A proline in a short loop between helices sits at the center of this site on the bacterial preprotein translocase subunit SecD. The binder is an antibody Fv that gathers around the loop and the helix ends beside it. All structures and effects on binding described here are computed, and none has been tested by experiment.

Target sequence: MKACDILPDGVERGDFKGVEVRKGTVGAFLANARVCLDPQAPAQAVAVARQDIQEALPALNALGLFEVLQVRDPALRAWMRDSGATGC

Starting Fv: VH: EVQLVQSGAEVKKPGASVKVSCKASGYTFTDSAMHWVRQAPGQGLEWIGGIRVIFGYTKYRRKFQGRVTMTADTSTSTVYMELSSLRSEDTAVYYCTRLGTEGYNTFFDYWGQGTLVTVSS VL: DVQVTQSPSSLSASVGDRVTITCRSSQSIVSQYGYTDLSWYLHKPGKAPQLLIYGVSNRASGVPDRFSGSGSGTDFTLTISSLQPEDFATYYCLQTAKSQFTFGQGTKVEIK

This is the structural model for those sequences.
């Protein structure tokens, strides 16, 4: 299965278990997680990244990302579980 | 009244390790990052690395990668820096310093008193 | 990595003099968030460093208004408008825009 079989070119959103998921959701999560971990990041950037992860959790759960993968950082994983991530 | 209080001076032989502590008070420890900076005799300030204390995630100056380990204990509001395989060139005053922020700018706003580490045969 | 070079390495001045210290970076020090991230520190023997200026030109809390920062691109300046006896120190610039934080080599200011 290729990426275009999941979201064809020109399609920005898809339905996953009844949740609308935007193209790039996993990429954005990875970028935001890196900001949260970064000991050089300004506090404003960390706060925005945390909020953006929280807003993405329904989509990440619907994709089943954490049925296959685990967040390596135990503290970030705990925070995400408290924020509603399933299986991370 | 933010305070960073470091452990006392150390004398070590080449090849040993040293672990310096930095106890923070007067602010929410888990809201910030802690960094380490050193000054060898007759030299300038040199950045070593930093830690996001809530997550324990670290970034190091490349020349120290593989010899430095930073850890945090949130229950005691304490950061540790361990430097291994010590050489005479590692003789320096080591400072912990908080990464302060204003908007999207970063800077070192509070500093520990410094810890002298002497490496001699 | 960004090289940061200060000049002069040292200077001697009298109380009341205007002192200018420059800091030059080998490349842009605009962070991934779009801000120029250069700060200035004062360091006296036996004391911890003290923040003076952040974000090129913003004076830190409690710092006297005789200290000012300016600059753009790769060229930055710390100015002391009227040197006081307590300003004897070594001054450092620091870039925190890139992942390898780098200090300038320092400028020693001696008061006569």
């Amino acid at each position: 299965m290729k990426a275009c079989d999941i979201l064809p070119d020109g399609v920005e959103r898809g339905d996953f278990k009844g949740v609308e998921v935007r193209k790039g959701t996993v990429g954005a999560f990875l970028a935001n997680a890196r900001v949260c971990l970064d000991p050089q990041a300004p506090a404003q950037a960390v706060a925005v990244a945390r909020q953006d992860i929280q807003e993405a959790l329904p989509a990440l759960n619907a994709l089943g990302l954490f049925e296959v993968l685990q967040v390596r950082d135990p503290a970030l994983r705990a925070w995400m579980r408290d924020s509603g991530a399933t299986g991370c | 009244e933010v305070q960073l209080v470091q452990s006392g001076a150390e004398v070590k032989k080449p090849g040993a390790s040293v672990k310096v502590s930095c106890k923070a008070s007067g602010y929410t420890f888990t809201d910030s990052a802690m960094h380490w900076v050193r000054q060898a005799p007759g030299q300038g300030l040199e950045w070593i690395g930093g830690i996001r204390v809530i997550f324990g995630y670290t970034k190091y100056r490349r020349k120290f990668q593989g010899r430095v380990t930073m850890t945090a204990d949130t229950s005691t509001s304490t950061v540790y820096m361990e430097l291994s395989s010590l050489r005479s060139e590692d003789t320096a005053v080591y400072y912990c310093t908080r990464l302060g922020t204003e908007g999207y700018n970063t800077f070192f706003d509070y500093w520990g008193q410094g810890t002298l580490v002497t490496v001699s045969s | 990595d960004v090289q940061v070079t200060q000049s002069p390495s040292s200077l001697s001045a009298s109380v009341g003099d205007r002192v200018t210290i420059t800091c030059r970076s080998s490349q842009s020090i605009v962070s991934q968030y779009g801000y120029t991230d250069l700060s200035w520190y004062l360091h006296k023997p036996g004391k911890a460093p003290q923040l003076l200026i952040y974000g090129v030109s913003n004076r830190a809390s409690g710092v006297p208004d005789r200290f000012s920062g300016s600059g753009s691109g790769t060229d930055f300046t710390l100015t002391i408008s009227s040197l006081q006896p307590e300003d004897f120190a070594t001054y450092y610039c620091l870039q925190t825009a890139k992942s390898q934080f780098t200090f300038g080599q320092g400028t020693k200011v001696e008061i006569k």

Binder residues carry H: for the heavy chain or L: for the light chain, and residues without a prefix belong to the target. Numbering is sequential along each chain and follows no antibody scheme.

In the starting design, Pro39 lies against H:Ala33, H:Arg52 and H:Lys59, and its backbone forms a hydrogen bond with H:His35. Gln40 reaches toward CDR-L3, Pro42 meets CDR-H3 and L:Tyr33, and H:Phe55 covers a largely nonpolar patch around Leu37. Each mutant is made from and compared with the template, meaning the best design so far.

H:T101D makes the Fv more likely to bind, by the model. The threonine in CDR-H3 only rests on Pro42, whereas aspartate also contacts Ala43 and hydrogen bonds to its backbone. Ala43 begins a helix, where exposed amide groups tend to welcome a carboxylate, and this probably explains the gain. The mutant becomes the template.

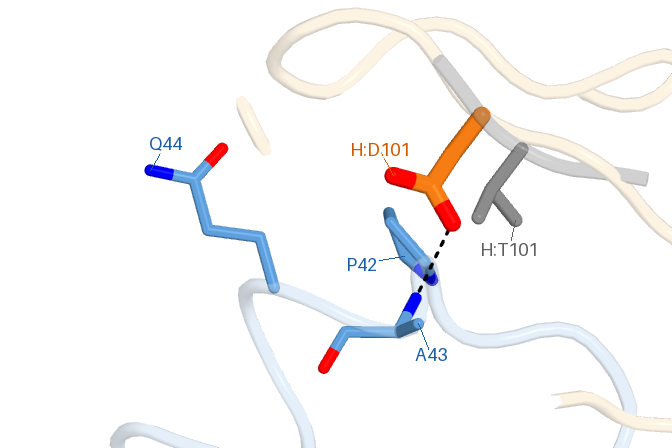
H:T101D with the old side chain in gray, the new one in orange, and target residues Pro42, Ala43 and Gln44 in blue. Dashes in these pictures mark polar contacts in a single prediction; some don't hold up in repeat predictions, and the text doesn't count them.

With H:I54G, the predicted chance of binding is about the same. This CDR-H2 isoleucine only grazes Arg50, and glycine makes no lasting contact with the target. There is apparently little to lose here, and the template keeps isoleucine.

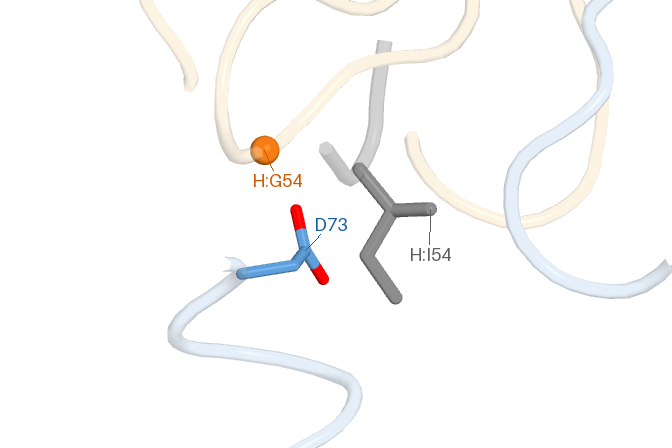
H:I54G with target Asp73, the old binder overlaid on the new pose.

The H:A33Y mutant is far less likely to bind, by the model. Alanine in CDR-H1 sits directly against Pro39. Tyrosine keeps that contact and adds packing and a backbone hydrogen bond at Ala41, but its neighbors rearrange. H:Arg52 trades its bonds to the Asp38 and Ala41 backbone for one to Cys36 and comes close to the like charge of Arg50, while H:Phe55 leaves Trp79. The ring seems too large for this space.

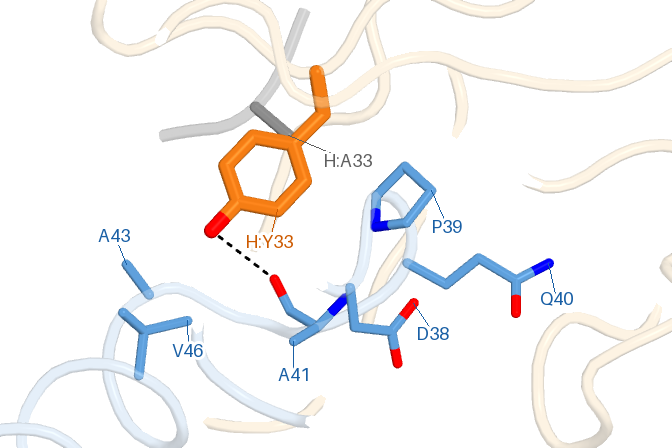
H:A33Y among target residues Asp38, Pro39, Gln40 and Ala41.

H:K59V leaves the modeled likelihood of binding essentially unchanged. Valine at this CDR-H2 position still touches Pro39 and Gln40 but cannot form lysine's salt bridge with Asp38. Elsewhere H:Tyr57 gains Asp73, while H:Phe55 loses Trp79 and H:Tyr104 loses Pro42. The salt bridge appears dispensable, although the mutation is not adopted.

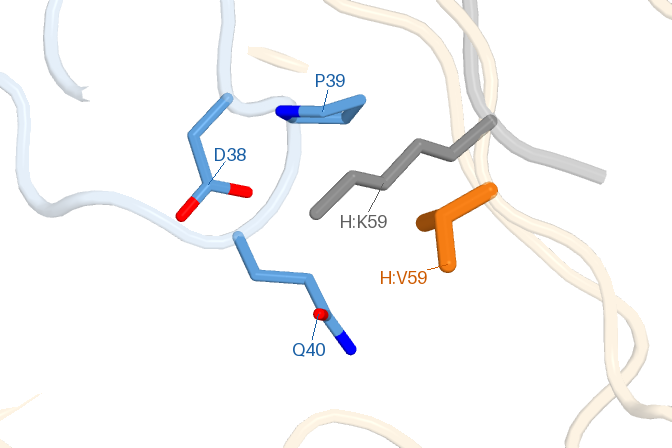
H:K59V beside target residues Asp38, Pro39 and Gln40.

H:S32Y gives a design that the model finds more likely to bind. Serine in CDR-H1 has no stable contact with the target, but tyrosine reaches Ala43, and H:Asp101 gains a hydrogen bond to the Gln44 backbone. The ring plausibly both covers the start of the helix and steadies the aspartate there. It joins H:T101D in the template.

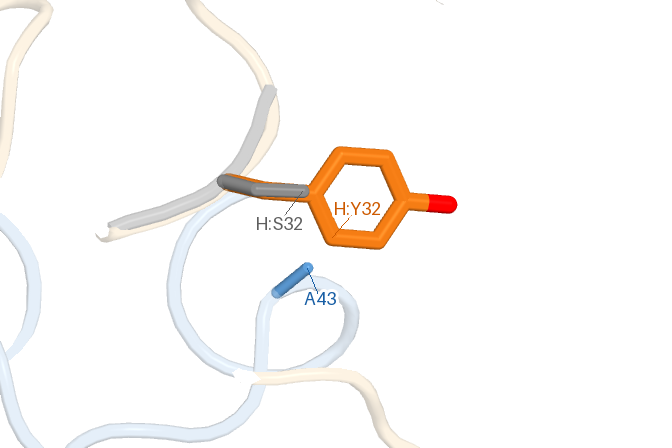
H:S32Y shown with Ala43 of the target.

After L:S99T, binding is predicted to be about as likely as before. This CDR-L3 residue hydrogen bonds to Gln40 through its own backbone, which serine and threonine can do equally well. The extra methyl group adds no contact, and the template stays as it is.

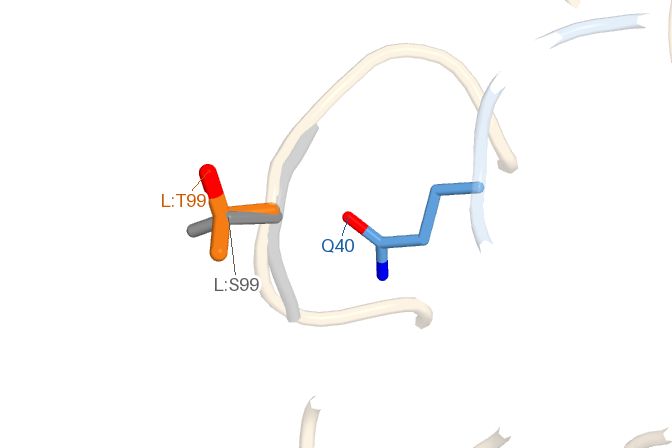
L:S99T next to Gln40 of the target.

The double mutant H:Y32E/H:R52M is less likely to bind, by the model. Glutamate only brushes Ala43, where tyrosine packs against it. Methionine in CDR-H2 preserves arginine's packing on Leu37, Asp38 and Pro39 but gives up the hydrogen bonds to the Asp38 and Ala41 backbone. This mutant alone cannot show which loss matters, and neither mutation is kept.

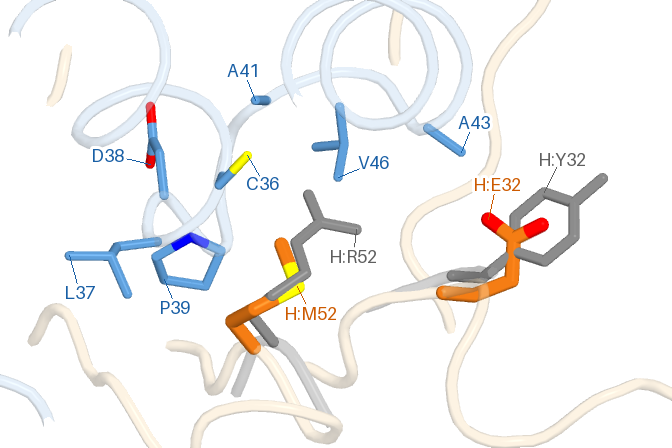
H:Y32E/H:R52M with target residues including Leu37, Asp38, Pro39, Ala41 and Ala43.

H:I54M makes no clear difference to the predicted chance of binding. Methionine settles against Arg50 and Trp79, going beyond isoleucine's glancing contact, but H:Lys59 loses its salt bridge to Asp38 and its contact with Gln40. These changes may cancel, or the position may simply matter little, as the glycine mutant suggests. Isoleucine stays.

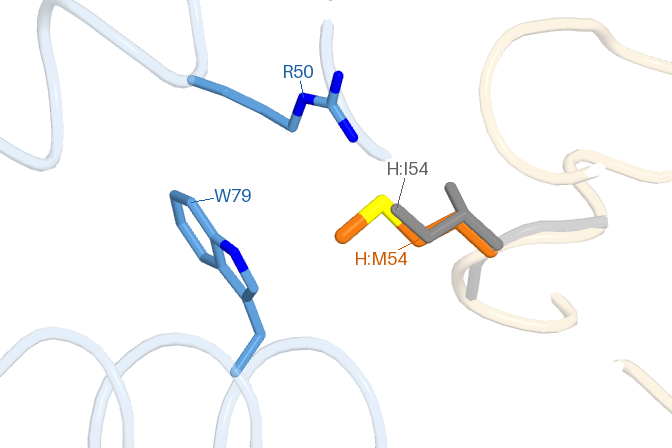
H:I54M near target residues Arg50 and Trp79.

With H:T106Q, the Fv becomes less likely to bind in the model. Like threonine, glutamine in CDR-H3 lies against Pro42. It also bonds to the Gln40 backbone, and the framework residue H:Trp47 comes into contact with Gln40. However, H:Asp101 loses its hydrogen bond to Ala43, which suggests that the longer side chain gains its contact at the expense of a more useful one at the helix start.

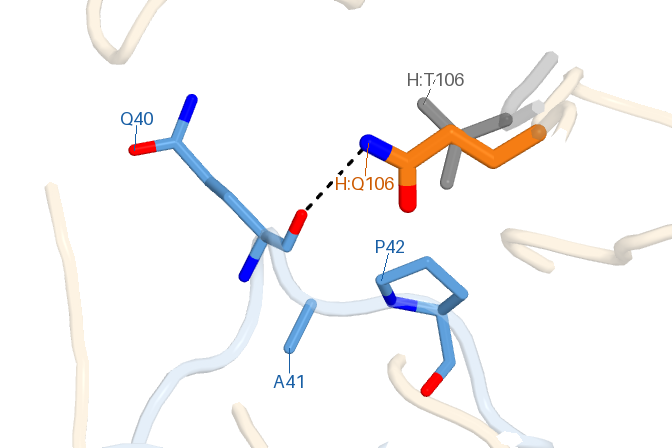
H:T106Q alongside target residues Gln40, Ala41 and Pro42.

H:D101S lowers the modeled likelihood of binding. Serine retains the Pro42 contact and the bond to the Ala43 backbone, but loses the bond to Gln44 and the packing on Ala43. H:Tyr32 also comes away from Ala43, and H:Phe55 from Trp79. Taken with the original threonine, this suggests that a hydroxyl caps the helix less fully than a charged, branched carboxylate does.

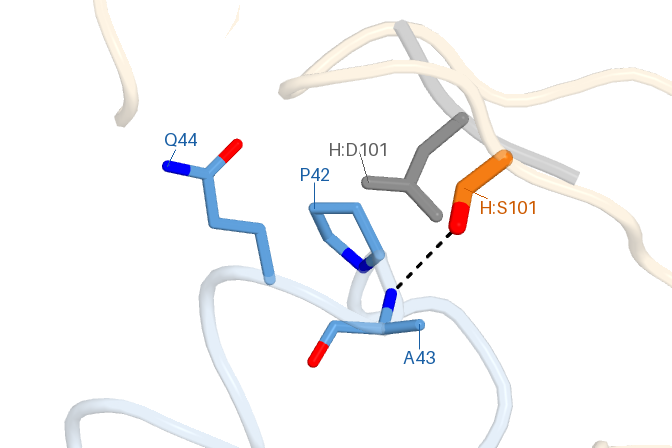
H:D101S with Pro42, Ala43 and Gln44 of the target.

The mutation H:R52H leaves the Fv far less likely to bind, by the model. Histidine still touches Leu37 and Pro39, but it bonds to the backbone of Cys36 in place of Asp38 and Ala41. Packing on Asp38 disappears, as does the H:Lys59 salt bridge. A short, rigid ring may be unable to follow the loop as a long, flexible side chain can.

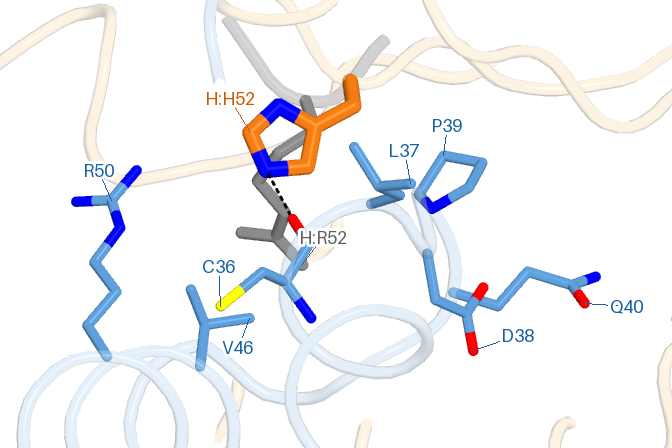
H:R52H amid target residues Cys36, Leu37, Asp38 and Pro39.

H:R52M on its own is about as likely to bind as the template, according to the model. Methionine lacks arginine's hydrogen bonds and its Asp38 contact, but lies along Leu37, Pro39 and Val46. Meanwhile Arg50 gains a bond from the H:Thr30 backbone and packing from H:Ile54. Length and flexibility thus seem to count for more than charge, and the earlier double mutant probably suffers from H:Y32E, alone or in combination. The template retains arginine.

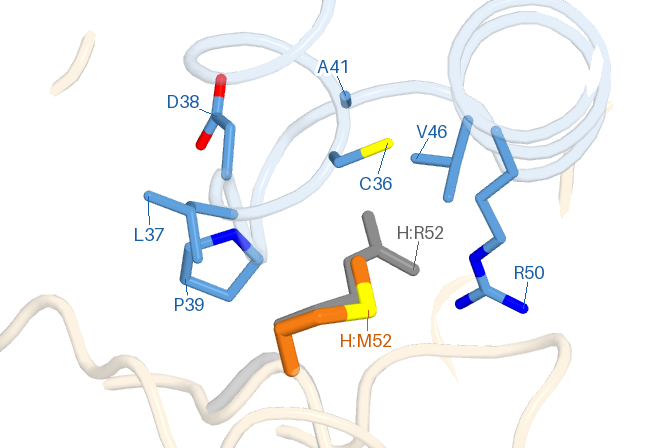
H:R52M with target residues including Leu37, Pro39, Val46 and Arg50.

For H:G50Q, the model makes binding far less likely. This CDR-H2 glycine lies just within reach of Pro39, and with glutamine there the complex has no reliable predicted arrangement. No new contacts can be interpreted, but a reasonable inference is that the side chain takes up room the loop needs.

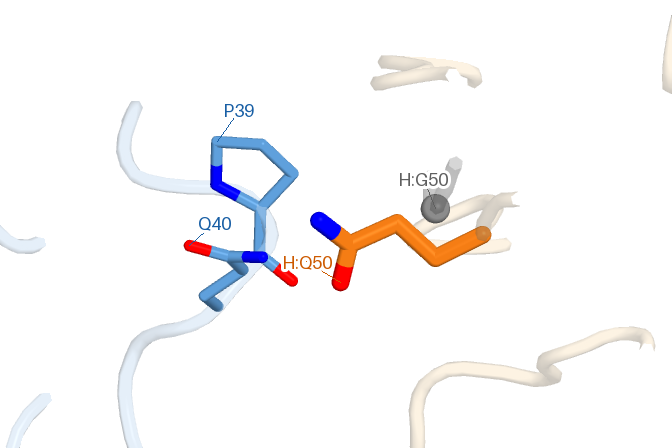
H:G50Q shown with target residues Pro39 and Gln40.

H:Y57I neither raises nor lowers the predicted chance of binding appreciably. Isoleucine in CDR-H2 keeps tyrosine's contact with Leu37 and adds Pro39. In exchange, H:Arg52 stops packing on Leu37 and Asp38, and H:Phe55 loses Leu37. The aromatic ring looks unnecessary, but the redistributed packing brings no evident benefit and the template is unchanged.

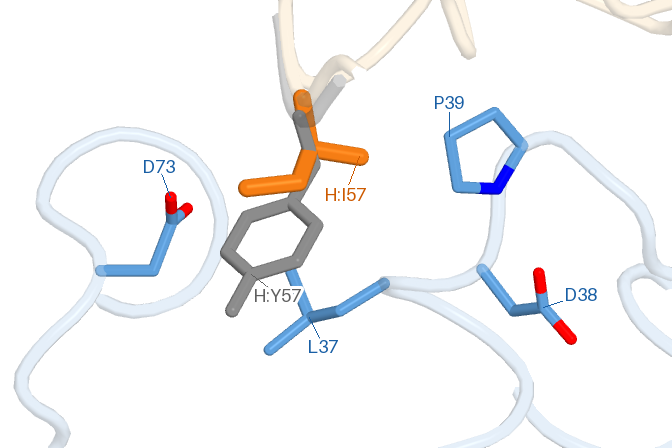
H:Y57I near Leu37, Asp38, Pro39 and Asp73 of the target.

The H:G50L mutant is much less likely to bind, by the model. Glycine's light contact with Pro39 again gives way to a complex that cannot be placed with confidence. Since nonpolar leucine fares as poorly as polar glutamine, bulk is the more probable cause than polarity.

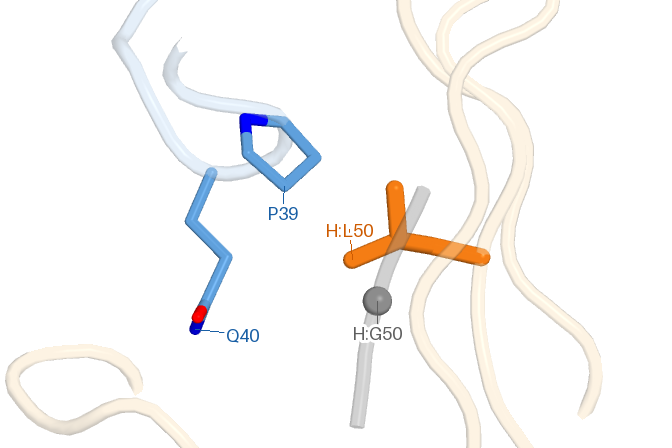
H:G50L shown with target residues Pro39 and Gln40.

H:Y104V makes binding less likely in the model. The CDR-H3 tyrosine spreads over Pro42, Gln44 and Ala45, whereas valine scarcely reaches Pro42. H:Asp101 also loses its bond to the Gln44 backbone. The large ring probably supplies packing of its own and helps hold the helix against the aspartate.

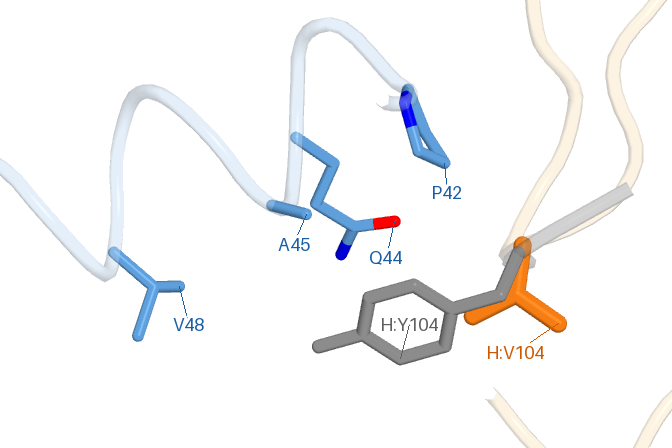
H:Y104V beside target residues Pro42, Gln44, Ala45 and Val48.

Together, H:Y57S/L:S99G make the Fv more likely to bind, by the model. Serine stays in contact with Leu37 and adds a hydrogen bond to its backbone, while L:Gly99 preserves the main-chain bond to Gln40. H:His35 and H:Trp47 now pack on Gln40, H:Arg52 shifts from Leu37 to Val46, and the H:Lys59 salt bridge is lost. Smaller residues may let the loop seat more closely, but neither mutation is tested alone, so the gain belongs to the pair. Both are carried forward.

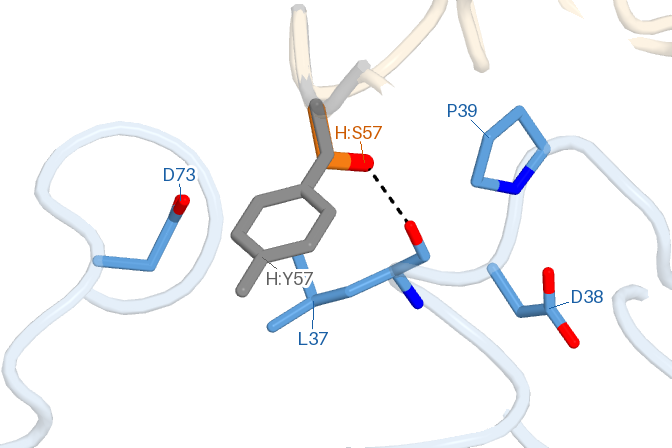
H:Y57S with Leu37, Asp38, Pro39 and Asp73 of the target.

The best design overall is H:S32Y/H:Y57S/H:T101D/L:S99G. By the model it is far more likely to bind than the starting Fv, and its interface is predicted with confidence.

Final Fv: VH: EVQLVQSGAEVKKPGASVKVSCKASGYTFTDYAMHWVRQAPGQGLEWIGGIRVIFGSTKYRRKFQGRVTMTADTSTSTVYMELSSLRSEDTAVYYCTRLGDEGYNTFFDYWGQGTLVTVSS VL: DVQVTQSPSSLSASVGDRVTITCRSSQSIVSQYGYTDLSWYLHKPGKAPQLLIYGVSNRASGVPDRFSGSGSGTDFTLTISSLQPEDFATYYCLQTAKGQFTFGQGTKVEIK

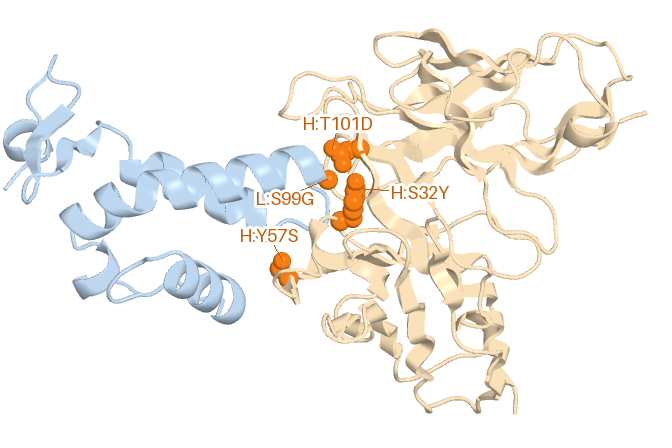
The whole final complex, with the target in pale blue, the binder in pale orange and the side chains that differ from the start as orange spheres.

The predictions favor a binder that leaves room for the Pro39 loop and grips the helix that follows it. Near Pro39, that means keeping H:Gly50 and H:Ala33 small, since every larger residue tried there is heavily penalized. At the helix start, they favor a carboxylate at H:Asp101 to meet the Ala43 and Gln44 backbone, flanked by the aromatic rings of H:Tyr32 and H:Tyr104, with compact H:Thr106 against Pro42.

Along the other side of the loop, the model prefers a long, flexible side chain at H:52, where arginine or methionine serves and histidine does not. It also favors small H:Ser57 and L:Gly99 in combination. H:Phe55 on the Leu37, Leu76 and Trp79 patch, and H:His35, H:Trp47, H:Leu99 and L:Phe101 around Gln40, supply further contacts, though no mutant tests them. H:Ile54 and H:Lys59 tolerate the substitutions tried, and the Asp38 salt bridge appears optional. The changes to avoid, on these predictions, are added bulk beside Pro39, trimmed rings at the helix start, and new hydrogen bonds that come at the cost of the aspartate's hold on that helix.